Mutating a nanobody against a Nitriliruptor protein

The target is a pyridoxamine 5'-phosphate oxidase family protein from Nitriliruptor: MERPPRPGDLVSLDPERCVELLGAAPWVRIGFVADGAPSILPINVLLYDDAIFFRTAPGSKLGTAAASGTVAIEADGGDEDTRVGWSVLARGEASIVTDPDVKEALFALPFEPWALPDENFFWVRIDVASISGRQIVRE

The starting nanobody, numbered sequentially along its chain, is: QLQLVESGGGLVQAGGSMRLSCAASGSPNFIYSGWHRQAPGKQRELVAAIIFGFTRYDDSVKGRFTISRDNTKNTVYLQMNSLKVEDTAVYYCARSIYARGGREKYWGQGTQVTVSS

Predicted starting complex, target first:
Amino acid sequence: MERPPRPGDLVSLDPERCVELLGAAPWVRIGFVADGAPSILPINVLLYDDAIFFRTAPGSKLGTAAASGTVAIEADGGDEDTRVGWSVLARGEASIVTDPDVKEALFALPFEPWALPDENFFWVRIDVASISGRQIVRE
Amino acid sequence: QLQLVESGGGLVQAGGSMRLSCAASGSPNFIYSGWHRQAPGKQRELVAAIIFGFTRYDDSVKGRFTISRDNTKNTVYLQMNSLKVEDTAVYYCARSIYARGGREKYWGQGTQVTVSS
Repeated sequence: MERPPRPGDLVSLDPERCVELLGAAPWVRIGFVADGAPSILPINVLLYDDAIFFRTAPGSKLGTAAASGTVAIEADGGDEDTRVGWSVLARGEASIVTDPDVKEALFALPFEPWALPDENFFWVRIDVASISGRQIVRE
Repeated sequence: QLQLVESGGGLVQAGGSMRLSCAASGSPNFIYSGWHRQAPGKQRELVAAIIFGFTRYDDSVKGRFTISRDNTKNTVYLQMNSLKVEDTAVYYCARSIYARGGREKYWGQGTQVTVSS
């Protein structure tokens, strides 16, 4: 039988809270495999059609990995003064968006990336297979 | 304004089956769809959810309940089999969209499910 959470414990976030935190995050990190090794980069994402979307450049290591393969999305936040923090991890399969109706819908959504967009980019869809999160219990 | 309309509740004998439906007005981009229930004197609890196209279930209903969705009808379903008296509750549909300015969560009015012995 699990005990009630105490201050300082890590507790699981429910799936709805994970989605909320992920969608509100100003930027996230994508984990992928390039040249047989793990890589992590910051990206901006959109949530649409039960999936996570981002833009990337052709020819990059991320762009090559995003053609097909398993990726991870991580977001986190916290308050240094209270030392309360949270993290969310989503895993899924990446694929290139080719449907023009989907591209049109994504273009209509509010999306302001932190980094300047490349002049030549494509959209990637991540079909999420799992999402989980944790937070530190505070007093 | 976006509305969720539940249907399919009622009285059923223990061991029986029932299917709940939750239809949404319009065709919003739902990311989360779920069923919650509230028995008398208890807090509302999650029963089942679809998030990013995959499903999660409360342990008390695994193997007996199935959540599903028909995107062409903008409807989410809860198929309840092998019903028990302890499944008696008001069942609420909850769905969330991702819109400008953040995420919006919507609730239905609730539908009563009563399981008699």

All structures and changes in binding here are computed predictions, and none has been checked by measurement.

Problem: The first mutant has valine in place of the binder's Ile31, a CDR1 residue resting on target Leu47 and Tyr48. My budget covers only mutants predicted to bind better. Does it qualify?

Solution: It doesn't; predicted binding goes down, and the starting design remains the template. Valine is one carbon smaller, but the mutant cannot be placed reliably on the target, so the cause is unclear.

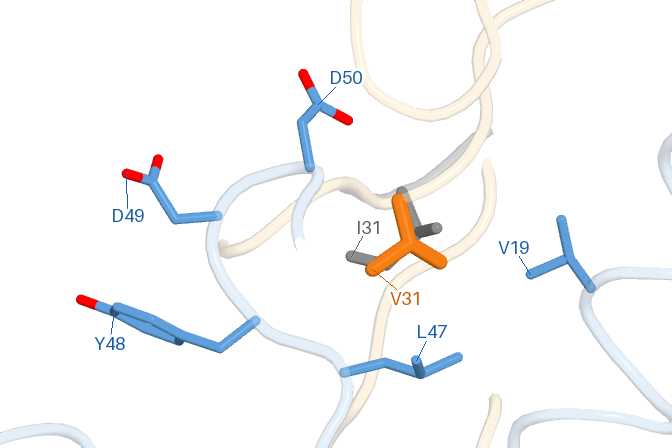
Valine in place of Ile31 near target Leu47 and Tyr48, with the old side chain gray, the new one orange and target residues blue. In every panel, a dashed line is a polar contact in that particular model; the text goes by what most predictions agree on, which may be fewer bonds.

Problem: Tyrosines go in place of Phe52 and Phe54 in CDR2. Phe52 nestles among target Val19, Leu47, Asp50, Ala51, Ile52 and Val128, while Phe54 lies along the strand from Val128 to Ile131. What happens to predicted affinity?

Solution: It falls sharply, and no dependable binding arrangement emerges. Burying a polar hydroxyl may be costly, though this mutant cannot separate the two positions.

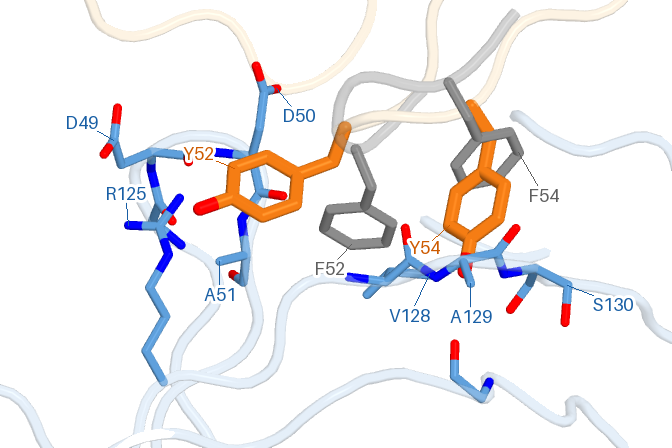
Tyrosines in place of Phe52 and Phe54, overlaid on the template's pose near target Asp50 and Val128.

Problem: Phenylalanine goes in place of Tyr32, which touches target Glu16, and leucine in place of Tyr98, which touches target Leu47. Would this be expected to raise or lower binding?

Solution: Neither, most likely, so the template stays. Phe32 keeps the Glu16 contact, Leu98 meets Gly23 instead of Leu47, and binder Ile31 gains Val19. Neither tyrosine seems essential.

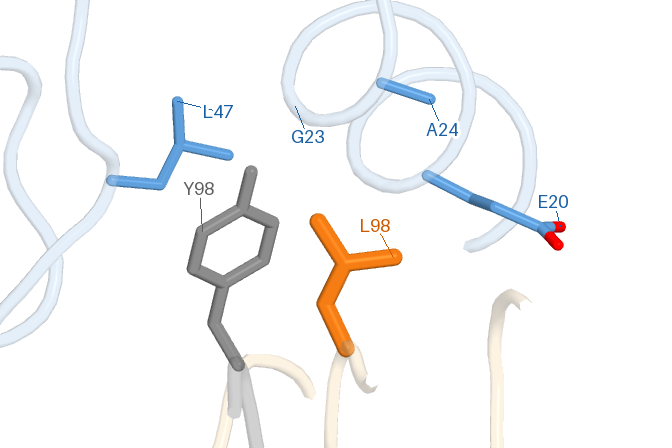
Leucine in place of Tyr98, near target Gly23 and Leu47.

Problem: In CDR3, Arg103 forms a salt bridge with target Glu16 and leans on Glu20. How does leucine in its place alter recognition?

Solution: Predicted recognition improves, and this mutant becomes the template. Leu103 lies against Val19, Glu20 and Gly23 of the target helix, while binder Phe52 gains Leu22 and Tyr98 gains Leu46. Nonpolar cover for this helix face apparently outweighs the salt bridge.

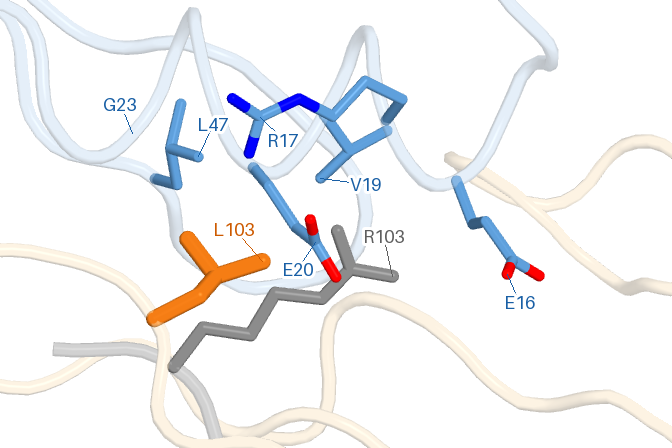
Leucine in place of Arg103, near target Glu16, Val19 and Glu20.

Problem: Phe54 now touches target Val128, Ser130 and Ile131. Does isoleucine in its place earn a share of my budget?

Solution: It does; predicted binding goes up, and the mutation is kept. Ile54 covers Val128, Ala129 and Ser130. Binder Ile31 and Tyr32 both reach Val19, and Tyr32 also meets Pro15, suggesting that the smaller side chain lets CDR1 settle closer.

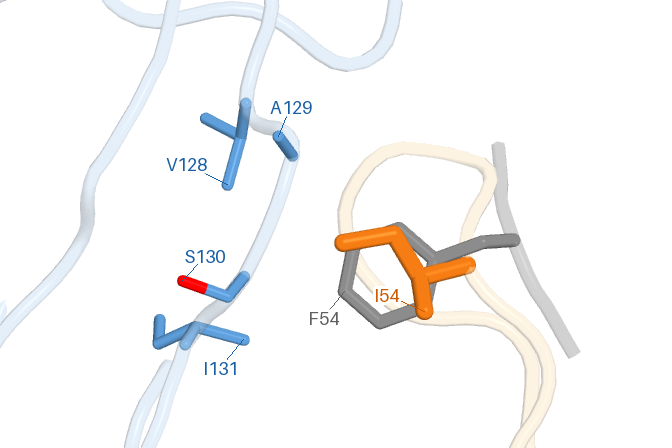
Isoleucine in place of Phe54, beside target Val128 to Ile131.

Problem: Lys105 in CDR3 rests against target Glu16 and pairs with its charge. How does predicted affinity respond to tyrosine in its place?

Solution: It drops steeply, so the template is unchanged. Tyr105 touches Glu16 and Glu20 and hydrogen-bonds to the Glu16 backbone. In this setting, that probably fails to repay the loss of both the salt bridge and binder Arg100's hydrogen bond to the target's Ala108 backbone.

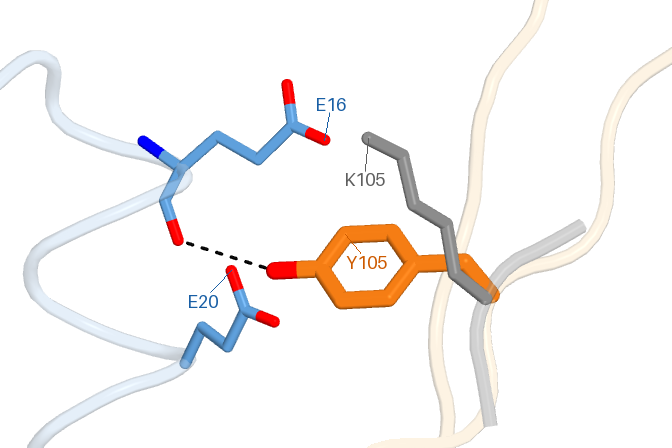
Tyrosine in place of Lys105, near target Glu16 and Glu20.

Problem: Phe52 sits in a pocket of target Leu22, Leu47, Asp50, Ala51, Ile52, Val128 and Ile131. Would tyrosine in its place, with no other mutation, be expected to raise or lower binding?

Solution: Lower it greatly, and the mutant is dropped. Tyr52 keeps most of those neighbours but loses Leu47, and binder Tyr32 leaves Val19. The largely nonpolar pocket probably accommodates a hydroxyl poorly.

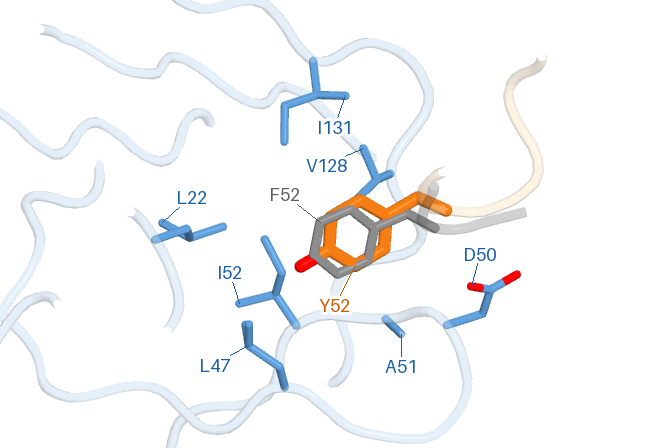
Tyrosine in place of Phe52, among target Leu22, Leu47 and Val128.

Problem: Valines go in place of Ile31, which touches target Val19, Leu47 and Tyr48, and Ile51, which touches target Pro15, Val19 and Ile131. How does recognition change?

Solution: Modelled recognition improves, and both valines enter the template. Val31 retains only Val19, Val51 retains Pro15 and Val19, and binder Tyr32 loses those two, so contacts do not explain the gain. Since Val31 alone hurt earlier, either Val51 or the altered template may make the difference.

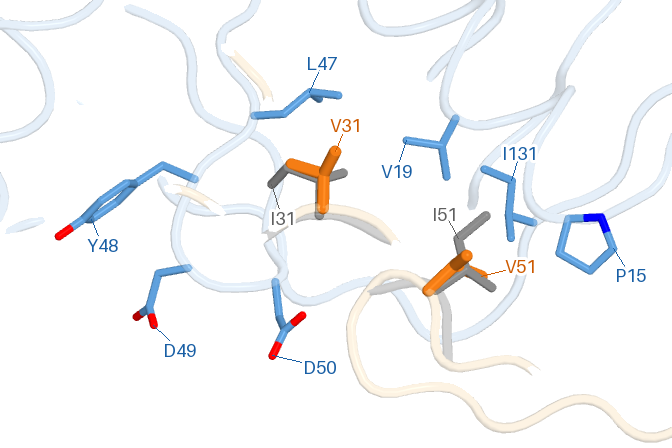
Valines in place of Ile31 and Ile51, near target Pro15, Val19 and Tyr48.

Problem: This mutant has lysine in place of Tyr32, isoleucine in place of Phe52, histidine in place of Ile54 and methionine in place of Arg56. On the target, the old residues respectively contact Glu16, the pocket, Val128 to Ser130, and Pro15 plus the Ile131 backbone. Does it qualify for my budget?

Solution: No; predicted binding goes far down, and the template stands. No trustworthy complex emerges. Disturbing both hydrophobic CDR2 contacts is a plausible cause, but no single mutation can be blamed.

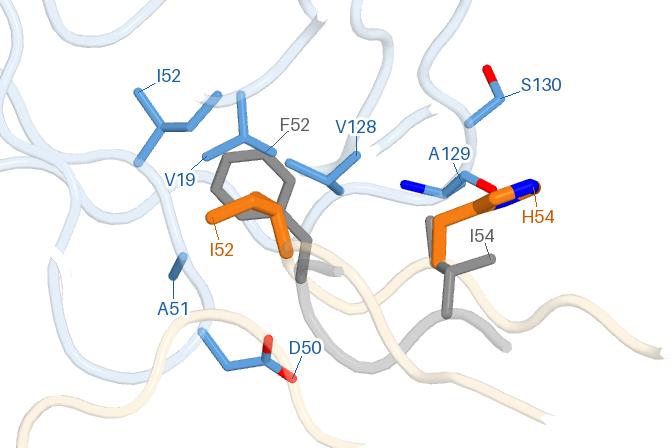
Isoleucine in place of Phe52 and histidine in place of Ile54, near target Ala51 and Val128.

Problem: Asn29 in CDR1 touches target Tyr48 and hydrogen-bonds to the Leu47 backbone. What does glycine in its place do to predicted affinity?

Solution: It holds about steady, and the mutant is not adopted. Gly29 and binder Phe30 form main-chain hydrogen bonds with target Asp49 and Asp50 respectively, perhaps just offsetting the asparagine's lost contacts.

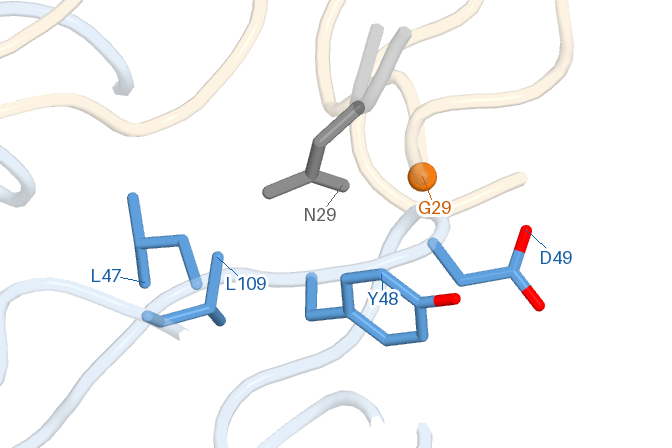
Glycine in place of Asn29, near target Leu47, Tyr48 and Asp49.

Problem: Glycine in place of Asn29 now comes with leucine in place of Phe52, glycine in place of Arg100 and tyrosine in place of Lys105. The old residues respectively contact target Leu47 and Tyr48, the pocket, Pro110, and Glu16. Should we expect higher or lower binding?

Solution: Higher, most likely, and all four are carried forward. The binder's backbone at Gly29 and Phe30 bonds to that of Asp49 and Asp50. Leu52 occupies the pocket and adds a backbone hydrogen bond to Asp50, Gly100 only grazes Pro110, and Tyr105 hydrogen-bonds to Glu20. Alone, Gly29 was neutral and Tyr105 harmful, so the mutations may depend on one another.

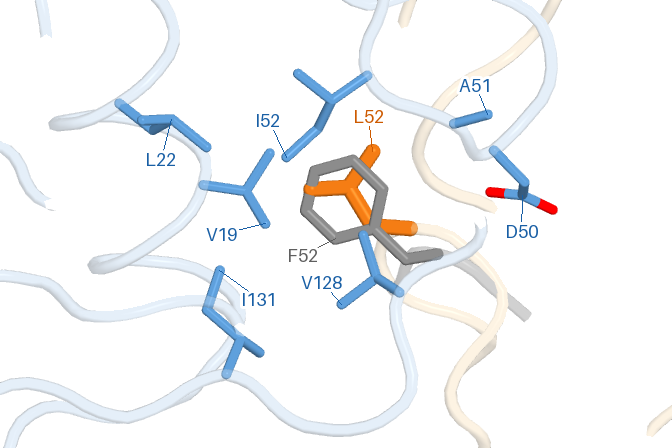
Leucine in place of Phe52, among target Val19, Asp50 and Val128.

Problem: Tyr98 in CDR3 lies on target Gly23, Leu46 and Leu47. How does phenylalanine in its place affect recognition?

Solution: Predicted recognition is essentially unchanged, and Tyr98 stays. Phe98 touches Glu20, Gly23, Ala24 and Leu47, but binder Gly102 and Tyr105 lose their hydrogen bonds to the target. The gains and losses may cancel.

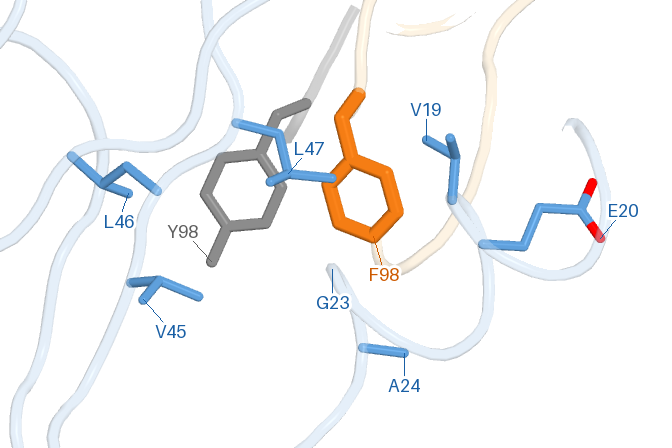
Phenylalanine in place of Tyr98, near target Gly23, Ala24 and Leu47.

Problem: Valine goes in place of Gly29, whose backbone bonds to target Asp49, and asparagine in place of Tyr105, which bonds to target Glu20. Is this mutant worth my budget?

Solution: It isn't; predicted binding falls heavily. Asn105 preserves the Glu20 bond and Val29 touches Tyr48 and Asp49, but both CDR1 backbone bonds to Asp49 vanish. A branched residue may obstruct that close approach, although neither mutation is tested alone.

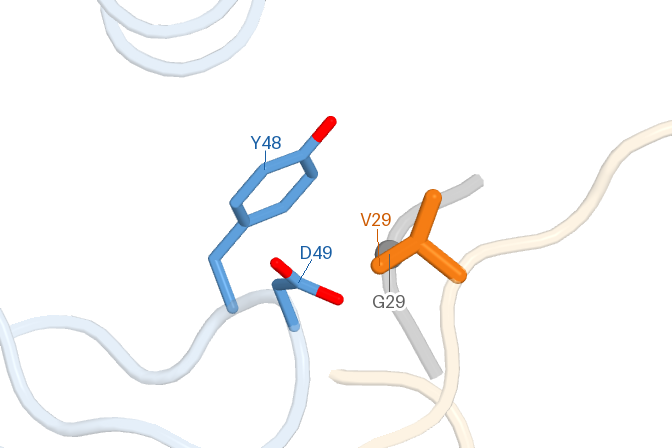
Valine in place of Gly29, beside target Tyr48 and Asp49.

Problem: The binder's Val51 touches target Pro15, Glu16 and Val19. Would tyrosine in its place be expected to strengthen or weaken binding?

Solution: Weaken it, so valine stays. Tyr51 reaches Pro15, Val19 and Ile131, but binder Arg56 loses its Glu16 salt bridge and Gly102 its bond to Gly23. The bulky ring may nudge the binder out of position.

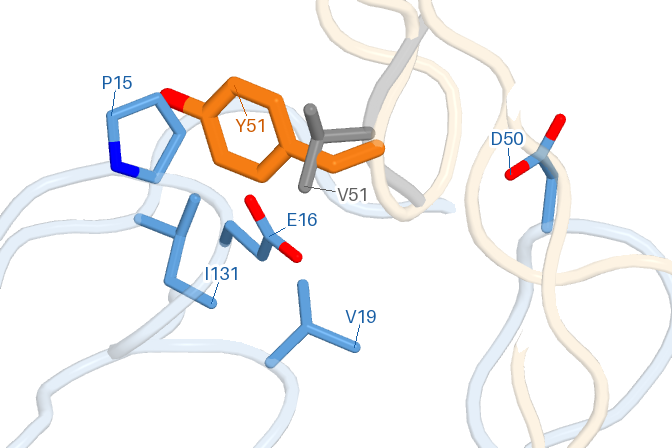
Tyrosine in place of Val51, near target Pro15, Val19 and Ile131.

Problem: Tyr105 hydrogen-bonds to target Glu20. How does predicted affinity change with arginine in its place?

Solution: It stays about level, and the template is retained. Arg105 finds no lasting partner, which suggests that the Glu20 bond contributes little here.

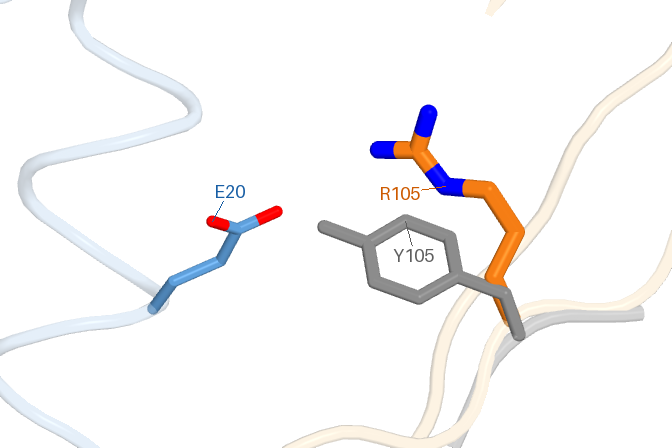
Arginine in place of Tyr105, near target Glu20.

Problem: Glutamate goes in place of Ile54, aspartate in place of Arg56, lysine in place of Gly102 and arginine in place of Tyr105. The old residues respectively contact target Val128 to Ile131, Pro15 and Glu16, Gly23, and Glu20. What becomes of recognition?

Solution: Predicted recognition worsens greatly, and none is kept. Glu54 touches Ser130 and bonds to the Ile131 backbone but covers less of the strand. Asp56 keeps only Pro15, Lys102 has no stable contact, and Arg105 pairs with Glu16. Adding acids near an acidic surface and losing hydrophobic cover may both contribute.

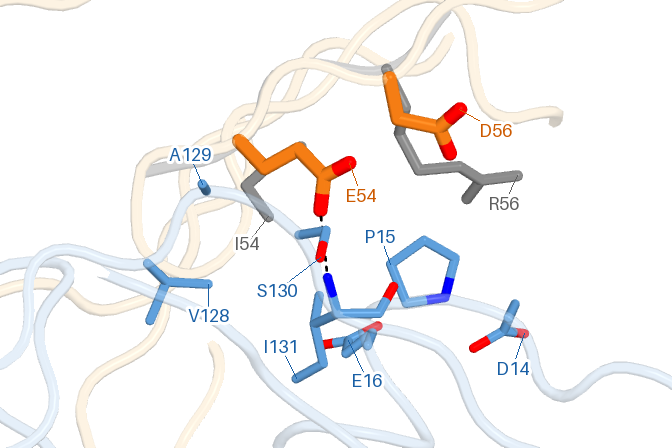
Glutamate in place of Ile54 and aspartate in place of Arg56, near target Asp14, Glu16 and Ser130.

Problem: Valine goes in place of Ile54, which spans target Val128 to Ile131, and phenylalanine in place of Tyr98, which touches target Gly23, Leu46 and Leu47. Does this pair qualify for my budget?

Solution: It doesn't; predicted binding is flat. Val54 gives up Ile131, Phe98 trades Leu46 for Glu20 and Ala24, and binder Leu52 gains Leu47. Both positions seem to tolerate conservative changes.

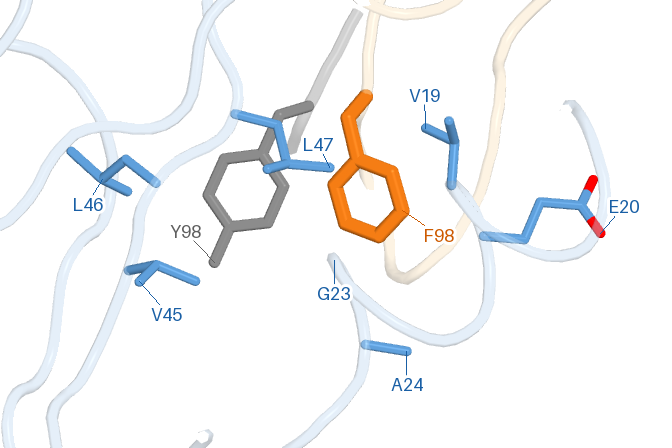
Phenylalanine in place of Tyr98, near target Glu20, Ala24 and Leu47.

The best design carries Gly29, Val31, Val51, Leu52, Ile54, Gly100, Leu103 and Tyr105, and is predicted to bind far better than the start, with a confidently modelled interface: QLQLVESGGGLVQAGGSMRLSCAASGSPGFVYSGWHRQAPGKQRELVAAIVLGITRYDDSVKGRFTISRDNTKNTVYLQMNSLKVEDTAVYYCARSIYAGGGLEYYWGQGTQVTVSS

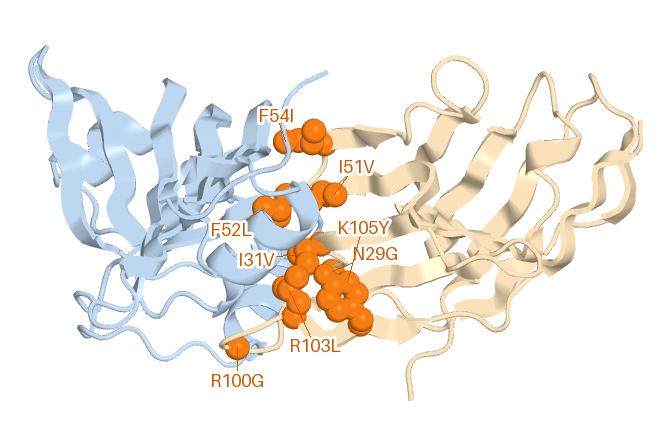
The final complex, with the target pale blue, the binder pale orange and side chains that differ from the start as orange spheres.

The predictions favor a hydrophobic centre in CDR2: leucine or phenylalanine at binder position 52 for the pocket around target Ile52 and Val128, an aliphatic residue at 54 for the adjoining strand, and a compact one at 51. In CDR3, they favor leucine over arginine at 103 against the target helix, while 98 is more forgiving and 105 depends on its setting.

Around that centre, the favored design has glycines at 29 and 102, bonding backbone to backbone with target Asp49 and Gly23. Its Arg56 pairs with target Glu16, and its framework Arg69 with Asp49 and Asp50. The predictions argue against tyrosine at 52 or 51 and, less certainly because those mutations came in groups, against a branched residue at 29 or acids at 54 and 56.